Antibody replacements against an Actinomycetes monooxygenase

Target, antibiotic biosynthesis monooxygenase: MYEEVTMTGDAAAPGSAHALINRLTTKPGQRGRVVEILIESGRRFDDNPACLLYLVTEAADDPDVIWVTDLWTSRQEHQTALADPALRPYIEQAMPLLVGMPEQIPVRPVGGKTPLAGM

Starting antibody Fv, numbered sequentially along each chain: VH: EVQLVESGGGVVQPGRSLRLSCAASGFTFSMYFMHWVRQAPGKGPEWVAVIFPFWGITHSADSVKGRFTISRDNSFNTLYLQMNSLGPEDTAVYYCARGNLDDETESALYVIAFWGQGTLVTVSS VL: QSVLTQPPSVSGAPGQRVTISCTGSSSNTLGGEYIHWYQQLPGRAPKLLIFDNNKRPSGVPDRFSGSKSGTSASLAITGLQTEDEAYYYCQSPPKDDWDTVFGGGTKVTVL

A model of the two together, with the target as the first chain:
Amino acid sequence: MYEEVTMTGDAAAPGSAHALINRLTTKPGQRGRVVEILIESGRRFDDNPACLLYLVTEAADDPDVIWVTDLWTSRQEHQTALADPALRPYIEQAMPLLVGMPEQIPVRPVGGKTPLAGM
Amino acid sequence: EVQLVESGGGVVQPGRSLRLSCAASGFTFSMYFMHWVRQAPGKGPEWVAVIFPFWGITHSADSVKGRFTISRDNSFNTLYLQMNSLGPEDTAVYYCARGNLDDETESALYVIAFWGQGTLVTVSS
Amino acid sequence: QSVLTQPPSVSGAPGQRVTISCTGSSSNTLGGEYIHWYQQLPGRAPKLLIFDNNKRPSGVPDRFSGSKSGTSASLAITGLQTEDEAYYYCQSPPKDDWDTVFGGGTKVTVL
Repeated sequence: MYEEVTMTGDAAAPGSAHALINRLTTKPGQRGRVVEILIESGRRFDDNPACLLYLVTEAADDPDVIWVTDLWTSRQEHQTALADPALRPYIEQAMPLLVGMPEQIPVRPVGGKTPLAGM
Repeated sequence: EVQLVESGGGVVQPGRSLRLSCAASGFTFSMYFMHWVRQAPGKGPEWVAVIFPFWGITHSADSVKGRFTISRDNSFNTLYLQMNSLGPEDTAVYYCARGNLDDETESALYVIAFWGQGTLVTVSS
Repeated sequence: QSVLTQPPSVSGAPGQRVTISCTGSSSNTLGGEYIHWYQQLPGRAPKLLIFDNNKRPSGVPDRFSGSKSGTSASLAITGLQTEDEAYYYCQSPPKDDWDTVFGGGTKVTVL
């Protein structure tokens, strides 16, 4: 279980980048609708240079599970982007379709073929 | 049973800081939206801030933005409100509150499902 | 800032029906927003009474009901009982931000 931490100081370097892997479980039959909401709400990130990756995927072996992988230049830029009031209607539409809350898996980006500079 | 117990209230001079705490029990704390709501004497409630169970999302009322910070420690089932630059207008009973009705997500965002007993903050010279 | 307007008081005799209105400003229409209602007994914290316009949490009697139309919402109490004497607050977020607001409250007096 991780704690929320307010971060200051932002850099695009791999050690300060902010990555998340989220697991969403939907009510039966609702995965397609939640995917649509996630994709439409995510259009807010299309022109945001701090959002390096926003990938919505359906679990191959569980028809009720969605995995969302995010990569941001910093935790602060991620928090700023999610403060956008335009996201509120999408959150309100999606939440009734879920079983429980999205699970956030904390991860630290370390390298690979990646949009991060210097990796 | 859901229990929310606030602490940290008291009398302080203008310009000073206080940190409120809220001990939560009877539910899986990490799965819930948590709020602070305040109520000045003789007035209705005023929403102060929310912290989401995911993505580190917080929002606060314009009247406290930049001065108050909501945070949580899921390891100790505790909600916090750091209040800086307090003025007389911040005098109120501060309630810790749980947003979701249960672990299902049928509730609209910002529903204030369960309220603690409150802790009094008085800002006076 | 958004404002939710409630009458300061309503009254009724035991067994009667009372209604409490909650009206948004013209810039804060209630047309797309969910309204929640709270009961606050004297000396107590508020308690959720109605959520999402018209839904009751477990334990709230069905004599409490809510409705919403356009820029206005209403809480109705039928079969008014002496223990219903309390303040009642509506709550809604404004349409275009994250802030949520409460109405100023309505005192229900049981005659």

Every structure and binding outcome here is computed, not measured.

What do heavy Trp55Leu, Gly56Asn and Leu109Ile do together? In CDR-H2, Trp55 hydrogen-bonds to target Asn22 and contacts His78, Leu82 and Gln104, while Gly56 grazes Gln79. In CDR-H3, Leu109 meets target Arg88 and Glu92. The design is predicted to boost binding and becomes the parent sequence. Leu55 hydrogen-bonds through its backbone to target Gln79 and Gln104, Ile109 meets Ile91 and Glu92, and heavy Phe52 and Tyr110 reach target Ile91 and Arg88, respectively. The loops may settle better, though no single replacement can be credited.

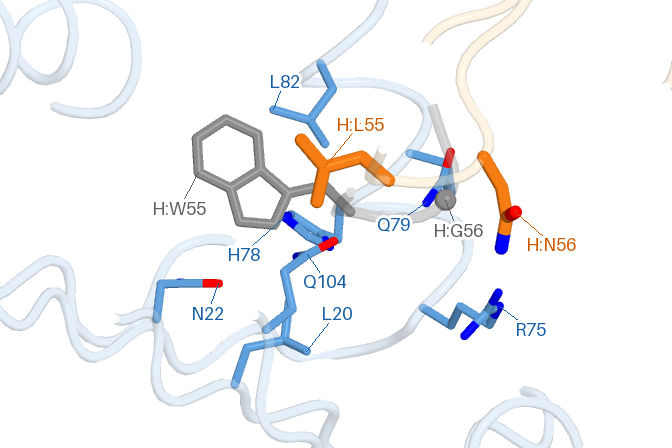
Heavy Trp55Leu and Gly56Asn near target Asn22, Gln79, Leu82 and Gln104, with old side chains gray, new ones orange and target residues blue. The close-ups each come from a single predicted structure, whose polar contacts are dashed; the text goes by what most predictions agree on, which may be fewer bonds.

How do heavy Phe33Ile, Leu55Ile and Glu106Pro fare? Phe33 in CDR-H1 rests against target Met95, Leu55 contacts Gln79, Leu82 and Gln104, and Glu106 brushes Glu92. They are predicted to diminish binding sharply, so the parent sequence stays. No reliable complex emerges. Losing an aromatic face against methionine may matter, as may proline's constraint on CDR-H3.

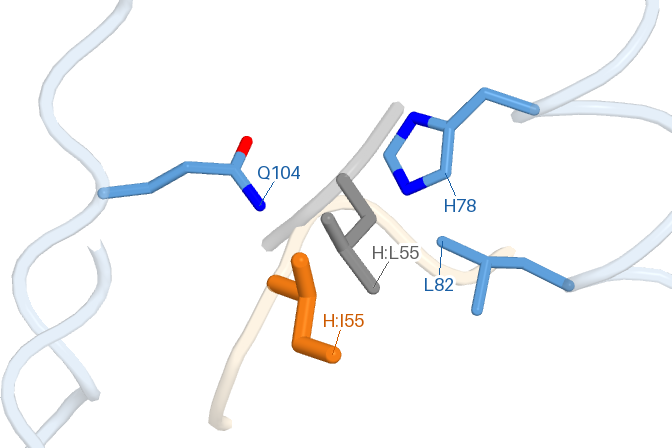
Heavy Leu55Ile beside target His78, Leu82 and Gln104.

What about heavy Ile57Val with light Trp98Phe? Ile57 touches target Leu82. Trp98, in CDR-L3, lies along target Ala83, Asp84, Pro85 and Arg88 and hydrogen-bonds to the Ala83 backbone. This pair is predicted to diminish binding greatly and is dropped. The antibody's placement becomes uncertain. Both side chains shrink, and phenylalanine lacks tryptophan's ring NH, which could cost that hydrogen bond.

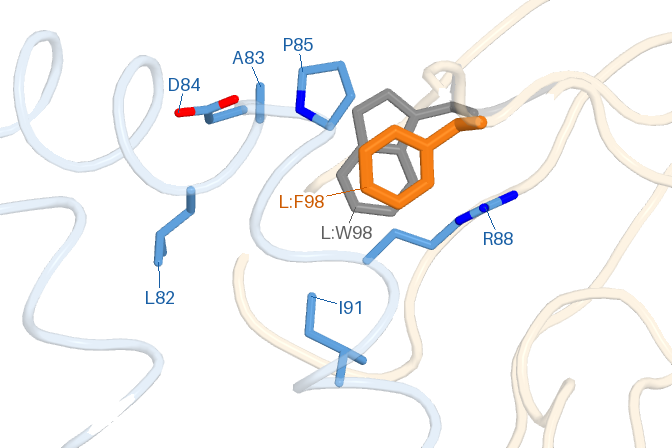
Light Trp98Phe beside target Ala83, Asp84, Pro85 and Arg88.

What follows from heavy Met31Ser and light Glu33Trp? Met31 skims target Gly100 and Met101, and Glu33 in CDR-L1 forms a salt bridge with target Arg88. The design is predicted to diminish binding steeply and is set aside. With no dependable structure to inspect, the likelier cause is replacing arginine's charge partner with a bulky neutral ring.

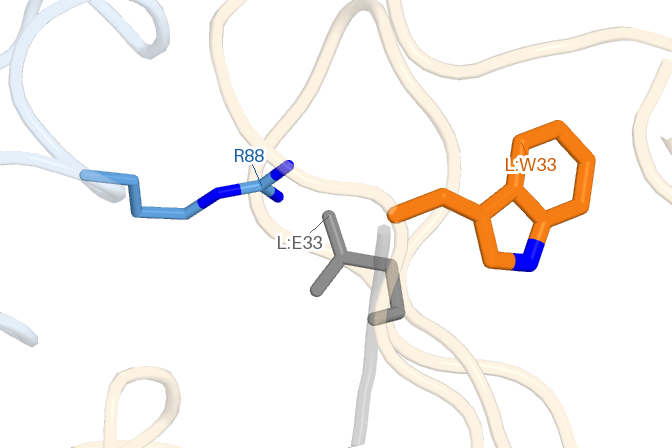
Light Glu33Trp beside target Arg88.

How does heavy Phe33Ile do alongside heavy Ser107Met? Phe33 sits against target Met95, and Ser107 only grazes Glu92. The combination is predicted to diminish binding markedly, leaving the parent sequence unchanged. Again the binding mode is unresolved. Phe33Ile has now fared badly with different partners, suggesting that Met95 favors a flat ring here, although the replacement is never tested alone.

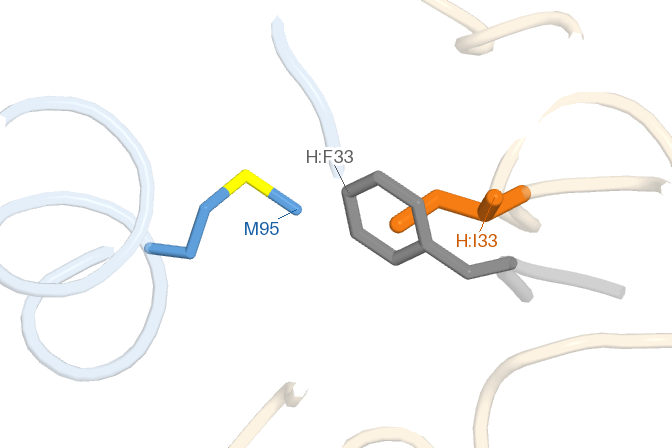
Heavy Phe33Ile beside target Met95.

What is the effect of heavy Ile109Phe and Tyr110Trp? Ile109 contacts target Ile91 and Glu92, and Tyr110 contacts Arg88, all on one helix. These replacements are predicted to diminish binding severely and are not kept. No trustworthy arrangement is found. Enlarging adjacent side chains may crowd the loop against the helix.

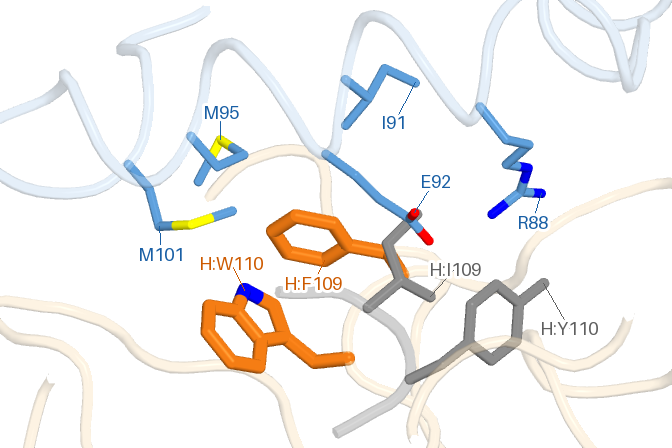
Heavy Ile109Phe and Tyr110Trp near target Arg88, Ile91 and Glu92.

Where do heavy Asp102Pro and light Pro94Ile lead? Asp102 in CDR-H3 has no consistent target partner, while the backbone of Pro94 in CDR-L3 hydrogen-bonds to target Arg88. Together they are predicted to boost binding greatly, giving a new parent sequence. Pro102 rests against target Met95 and Met101, and Ile94 keeps the backbone bond. Heavy Glu104 loses a salt bridge to target Lys27, and heavy Leu55 and Ile109 draw back from target Leu82 and Glu92. A rigid nonpolar ring plausibly suits the methionines better than a carboxylate, but Ile94 may also contribute.

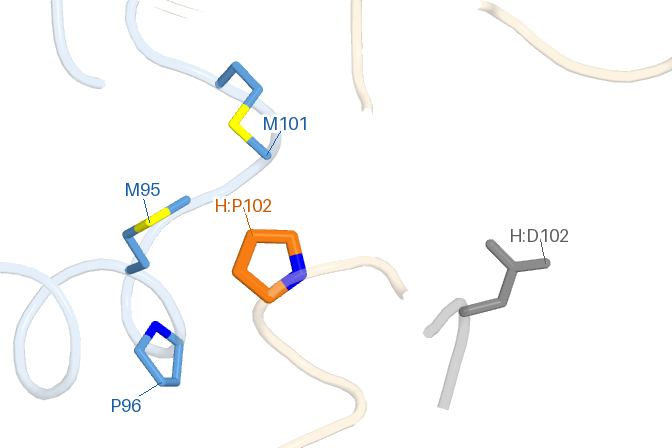
Heavy Asp102Pro near target Met95, Pro96 and Met101, with the old binder laid onto the new pose.

What comes of heavy Ile109Pro and light Asp97Asn? Ile109 now lightly brushes target Arg88, Ile91 and Glu92, and the Asp97 backbone hydrogen-bonds to Arg88. The design is predicted to diminish binding sharply and is discarded. It yields no credible complex. Proline may distort CDR-H3, and asparagine removes a negative charge near the arginine.

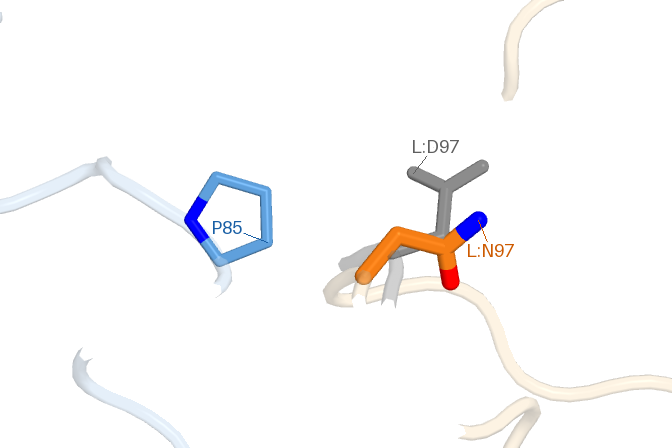
Light Asp97Asn beside target Pro85.

How do heavy Leu55Gly, Pro102Tyr and Thr105Ser compare with the parent sequence? Leu55 has backbone bonds to target Gln79 and Gln104, Pro102 touches Met95 and Met101, and Thr105 skims Pro96. They are predicted to diminish binding greatly and go no further. Tyr102 retains the methionines and hydrogen-bonds to the backbone of target Leu98 and Gly100, but Gly55 disengages and heavy Phe54 leaves target Met95. The new bonds may not repay a loosened CDR-H2.

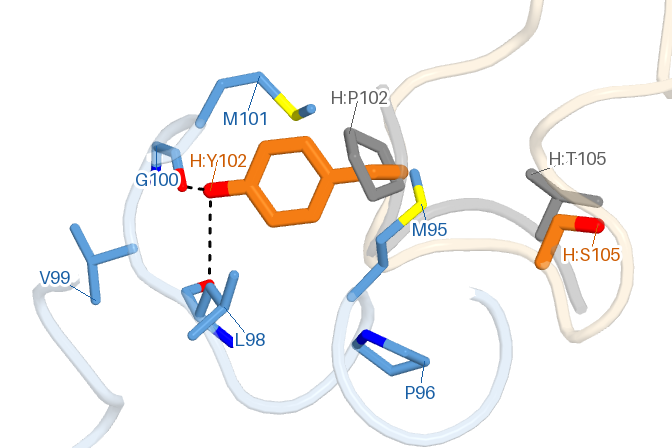
Heavy Pro102Tyr and Thr105Ser near target Met95, Pro96, Leu98, Gly100 and Met101.

What happens with heavy Pro102Ile and light Asp97Gln? Pro102 lies against target Met95 and Met101, and Asp97 bonds to Arg88 through its backbone. The pair is predicted to diminish binding, so the parent sequence stands. The antibody docks differently, with Ile102 at target Leu82 and Gln104 and Gln97 bonded backbone to backbone with target Val99. Proline's rigidity or aspartate's charge may help maintain the earlier orientation.

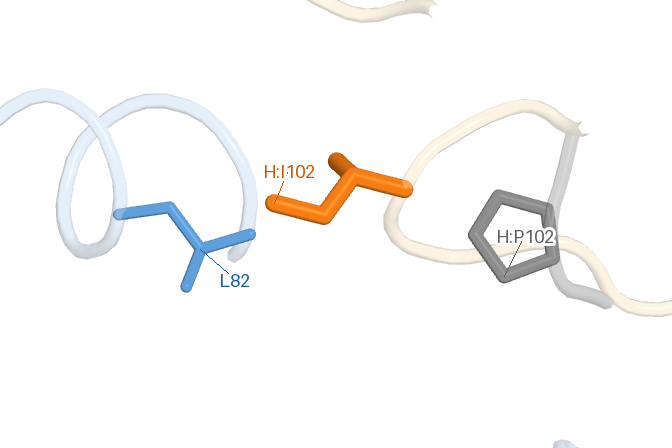
Heavy Pro102Ile and target Leu82, with the old binder laid onto the new pose.

What do heavy Tyr110Gly, light Pro93Gly and light Ile94Met bring? All surround target Arg88: Tyr110 leans on it, Pro93 grazes it and the Ile94 backbone hydrogen-bonds to it. This design is predicted to diminish binding severely and is dropped. Its position on the target is uncertain. The glycines probably loosen both loops while removing a ring from beside the arginine.

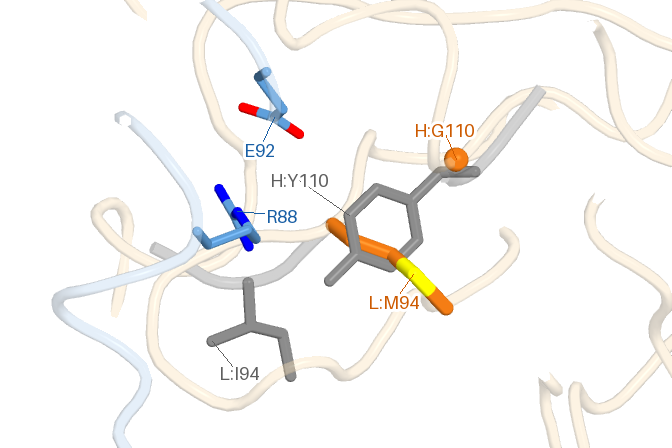
Light Ile94Met and heavy Tyr110Gly near target Arg88 and Glu92, with the variant laid onto the earlier design's pose.

And heavy His59Asn with heavy Tyr110Trp? His59 in CDR-H2 brushes target Leu82 and Ala83, and Tyr110 rests against Arg88. These are predicted to diminish binding substantially and are not adopted. Asn59 loses touch with the target, but Trp110 still meets Arg88, and heavy Asp103 gains a salt bridge to target Lys27. The contacts do not explain so large a drop, though both designs containing Trp110 fare poorly.

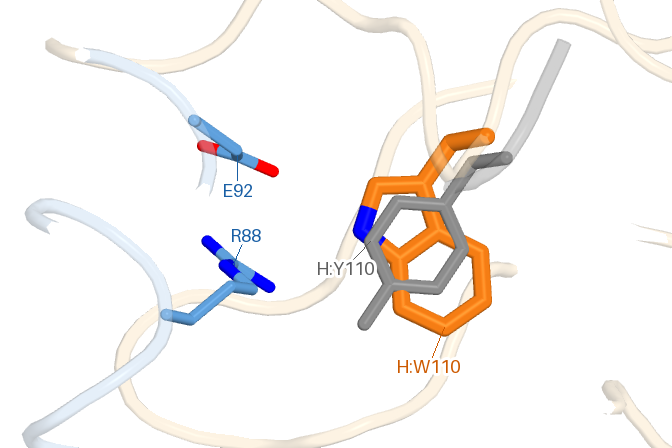
Heavy Tyr110Trp near target Arg88 and Glu92.

What results from heavy Phe52Leu, Phe54Ser and Leu55Ile? Phe52 contacts target Ile91, Phe54 covers Met95, Met101 and Pro102, and Leu55 bonds to Gln79 and Gln104. The set is predicted to diminish binding steeply, and the parent sequence remains. Leu52 hardly reaches target Ile91, Ser54 merely grazes Gln104 and Ile55 disengages. CDR-H2 probably loses too much nonpolar contact.

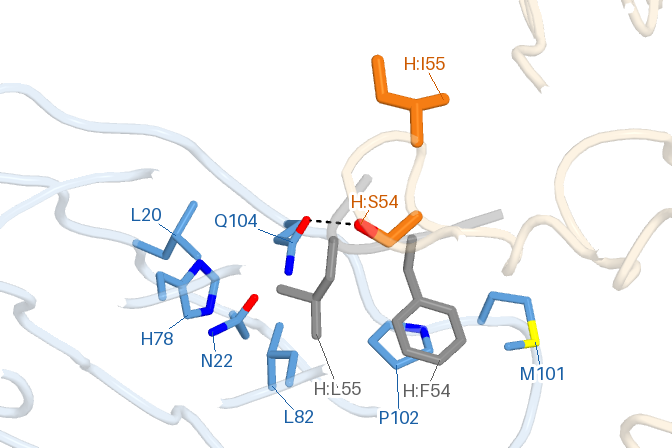
Heavy Phe54Ser and Leu55Ile near target Leu82, Met101, Pro102 and Gln104.

How do heavy Ala108Phe and light Asp99Ala perform? Neither original residue, in CDR-H3 and CDR-L3 respectively, consistently touches the target. The design is predicted to boost binding and becomes the parent sequence. Phe108 spreads over target Glu92, Met95 and Pro96, while Ala99 stays clear. Heavy Pro102 gains target Pro96 and light Trp98 gains target Ile91, although heavy Phe54 and Pro102 leave target Met101. The ring likely covers unused helix surface, but an indirect effect of Ala99 remains possible.

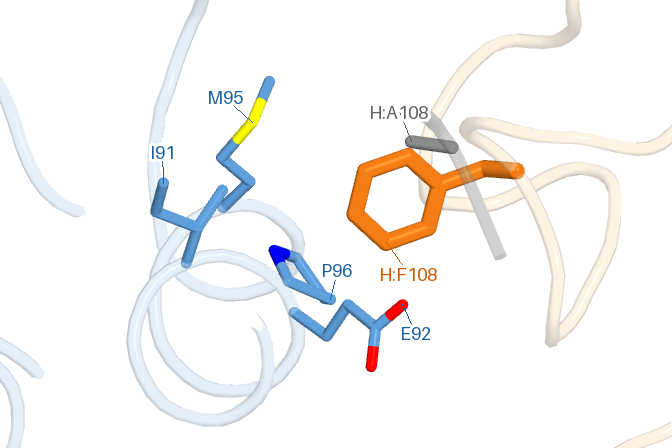
Heavy Ala108Phe beside target Glu92, Met95 and Pro96.

What do heavy Pro102Ser and Phe108Trp change? Both original residues touch target Met95 and Pro96, and Phe108 also meets Glu92. They are predicted to diminish binding sharply and are not kept. Trp108 preserves those contacts and adds a hydrogen bond to the target Glu92 backbone, whereas Ser102 only skims Pro96. Losing proline's shape and nonpolar surface seems the likelier cause.

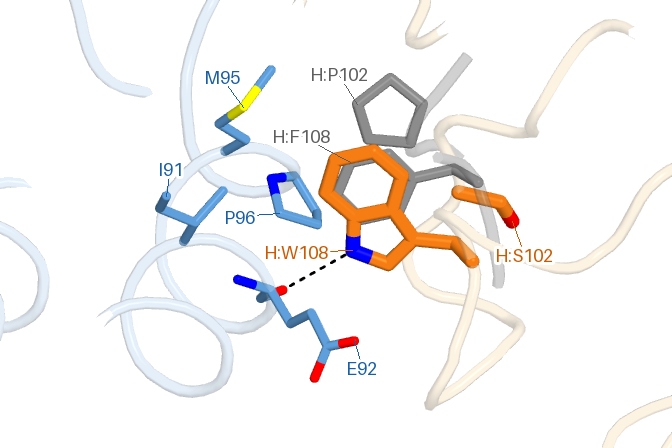
Heavy Phe108Trp and Pro102Ser near target Glu92, Met95 and Pro96.

The best design carries heavy Trp55Leu, Gly56Asn, Asp102Pro, Ala108Phe and Leu109Ile with light Pro94Ile and Asp99Ala. Its interface is modelled with confidence, and it is predicted to bind far better than the start.

Its sequence is: VH: EVQLVESGGGVVQPGRSLRLSCAASGFTFSMYFMHWVRQAPGKGPEWVAVIFPFLNITHSADSVKGRFTISRDNSFNTLYLQMNSLGPEDTAVYYCARGNLPDETESFIYVIAFWGQGTLVTVSS VL: QSVLTQPPSVSGAPGQRVTISCTGSSSNTLGGEYIHWYQQLPGRAPKLLIFDNNKRPSGVPDRFSGSKSGTSASLAITGLQTEDEAYYYCQSPIKDDWATVFGGGTKVTVL

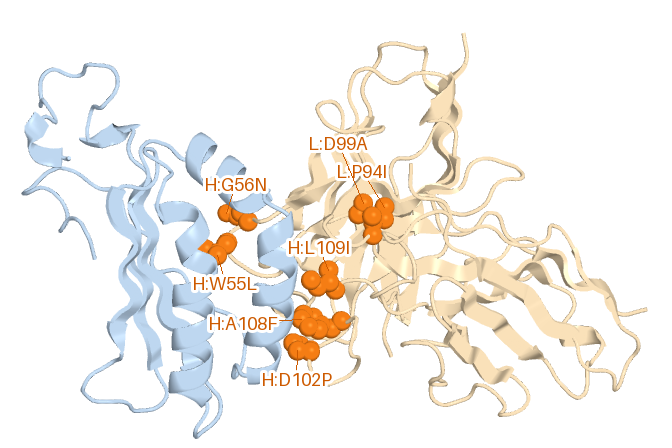
The whole final complex, with the target pale blue, the binder pale orange and side chains that differ from the start as orange spheres.

The predictions favor nonpolar rings around target Ile91, Met95 and Pro96: phenylalanine at heavy 33, 52, 54 and 108, and proline at heavy 102. For target Arg88, they favor a salt bridge from light Glu33, contact with heavy Tyr110, and backbone hydrogen bonds from light Ile94 and Asp97. Light Trp98 supplies a broad ring and a hydrogen bond along the stretch from target Ala83 to Ile91, with heavy Ile57 and His59 covering target Leu82 and Ala83.

The predictions disfavor shrinking these aromatic residues, enlarging heavy Tyr110, removing the negative charges near target Arg88, and placing glycine at contact positions. Extra hydrogen bonds or a salt bridge to target Lys27 do not rescue designs that give up nonpolar contact. Since every design combines replacements, each single-position preference remains an inference.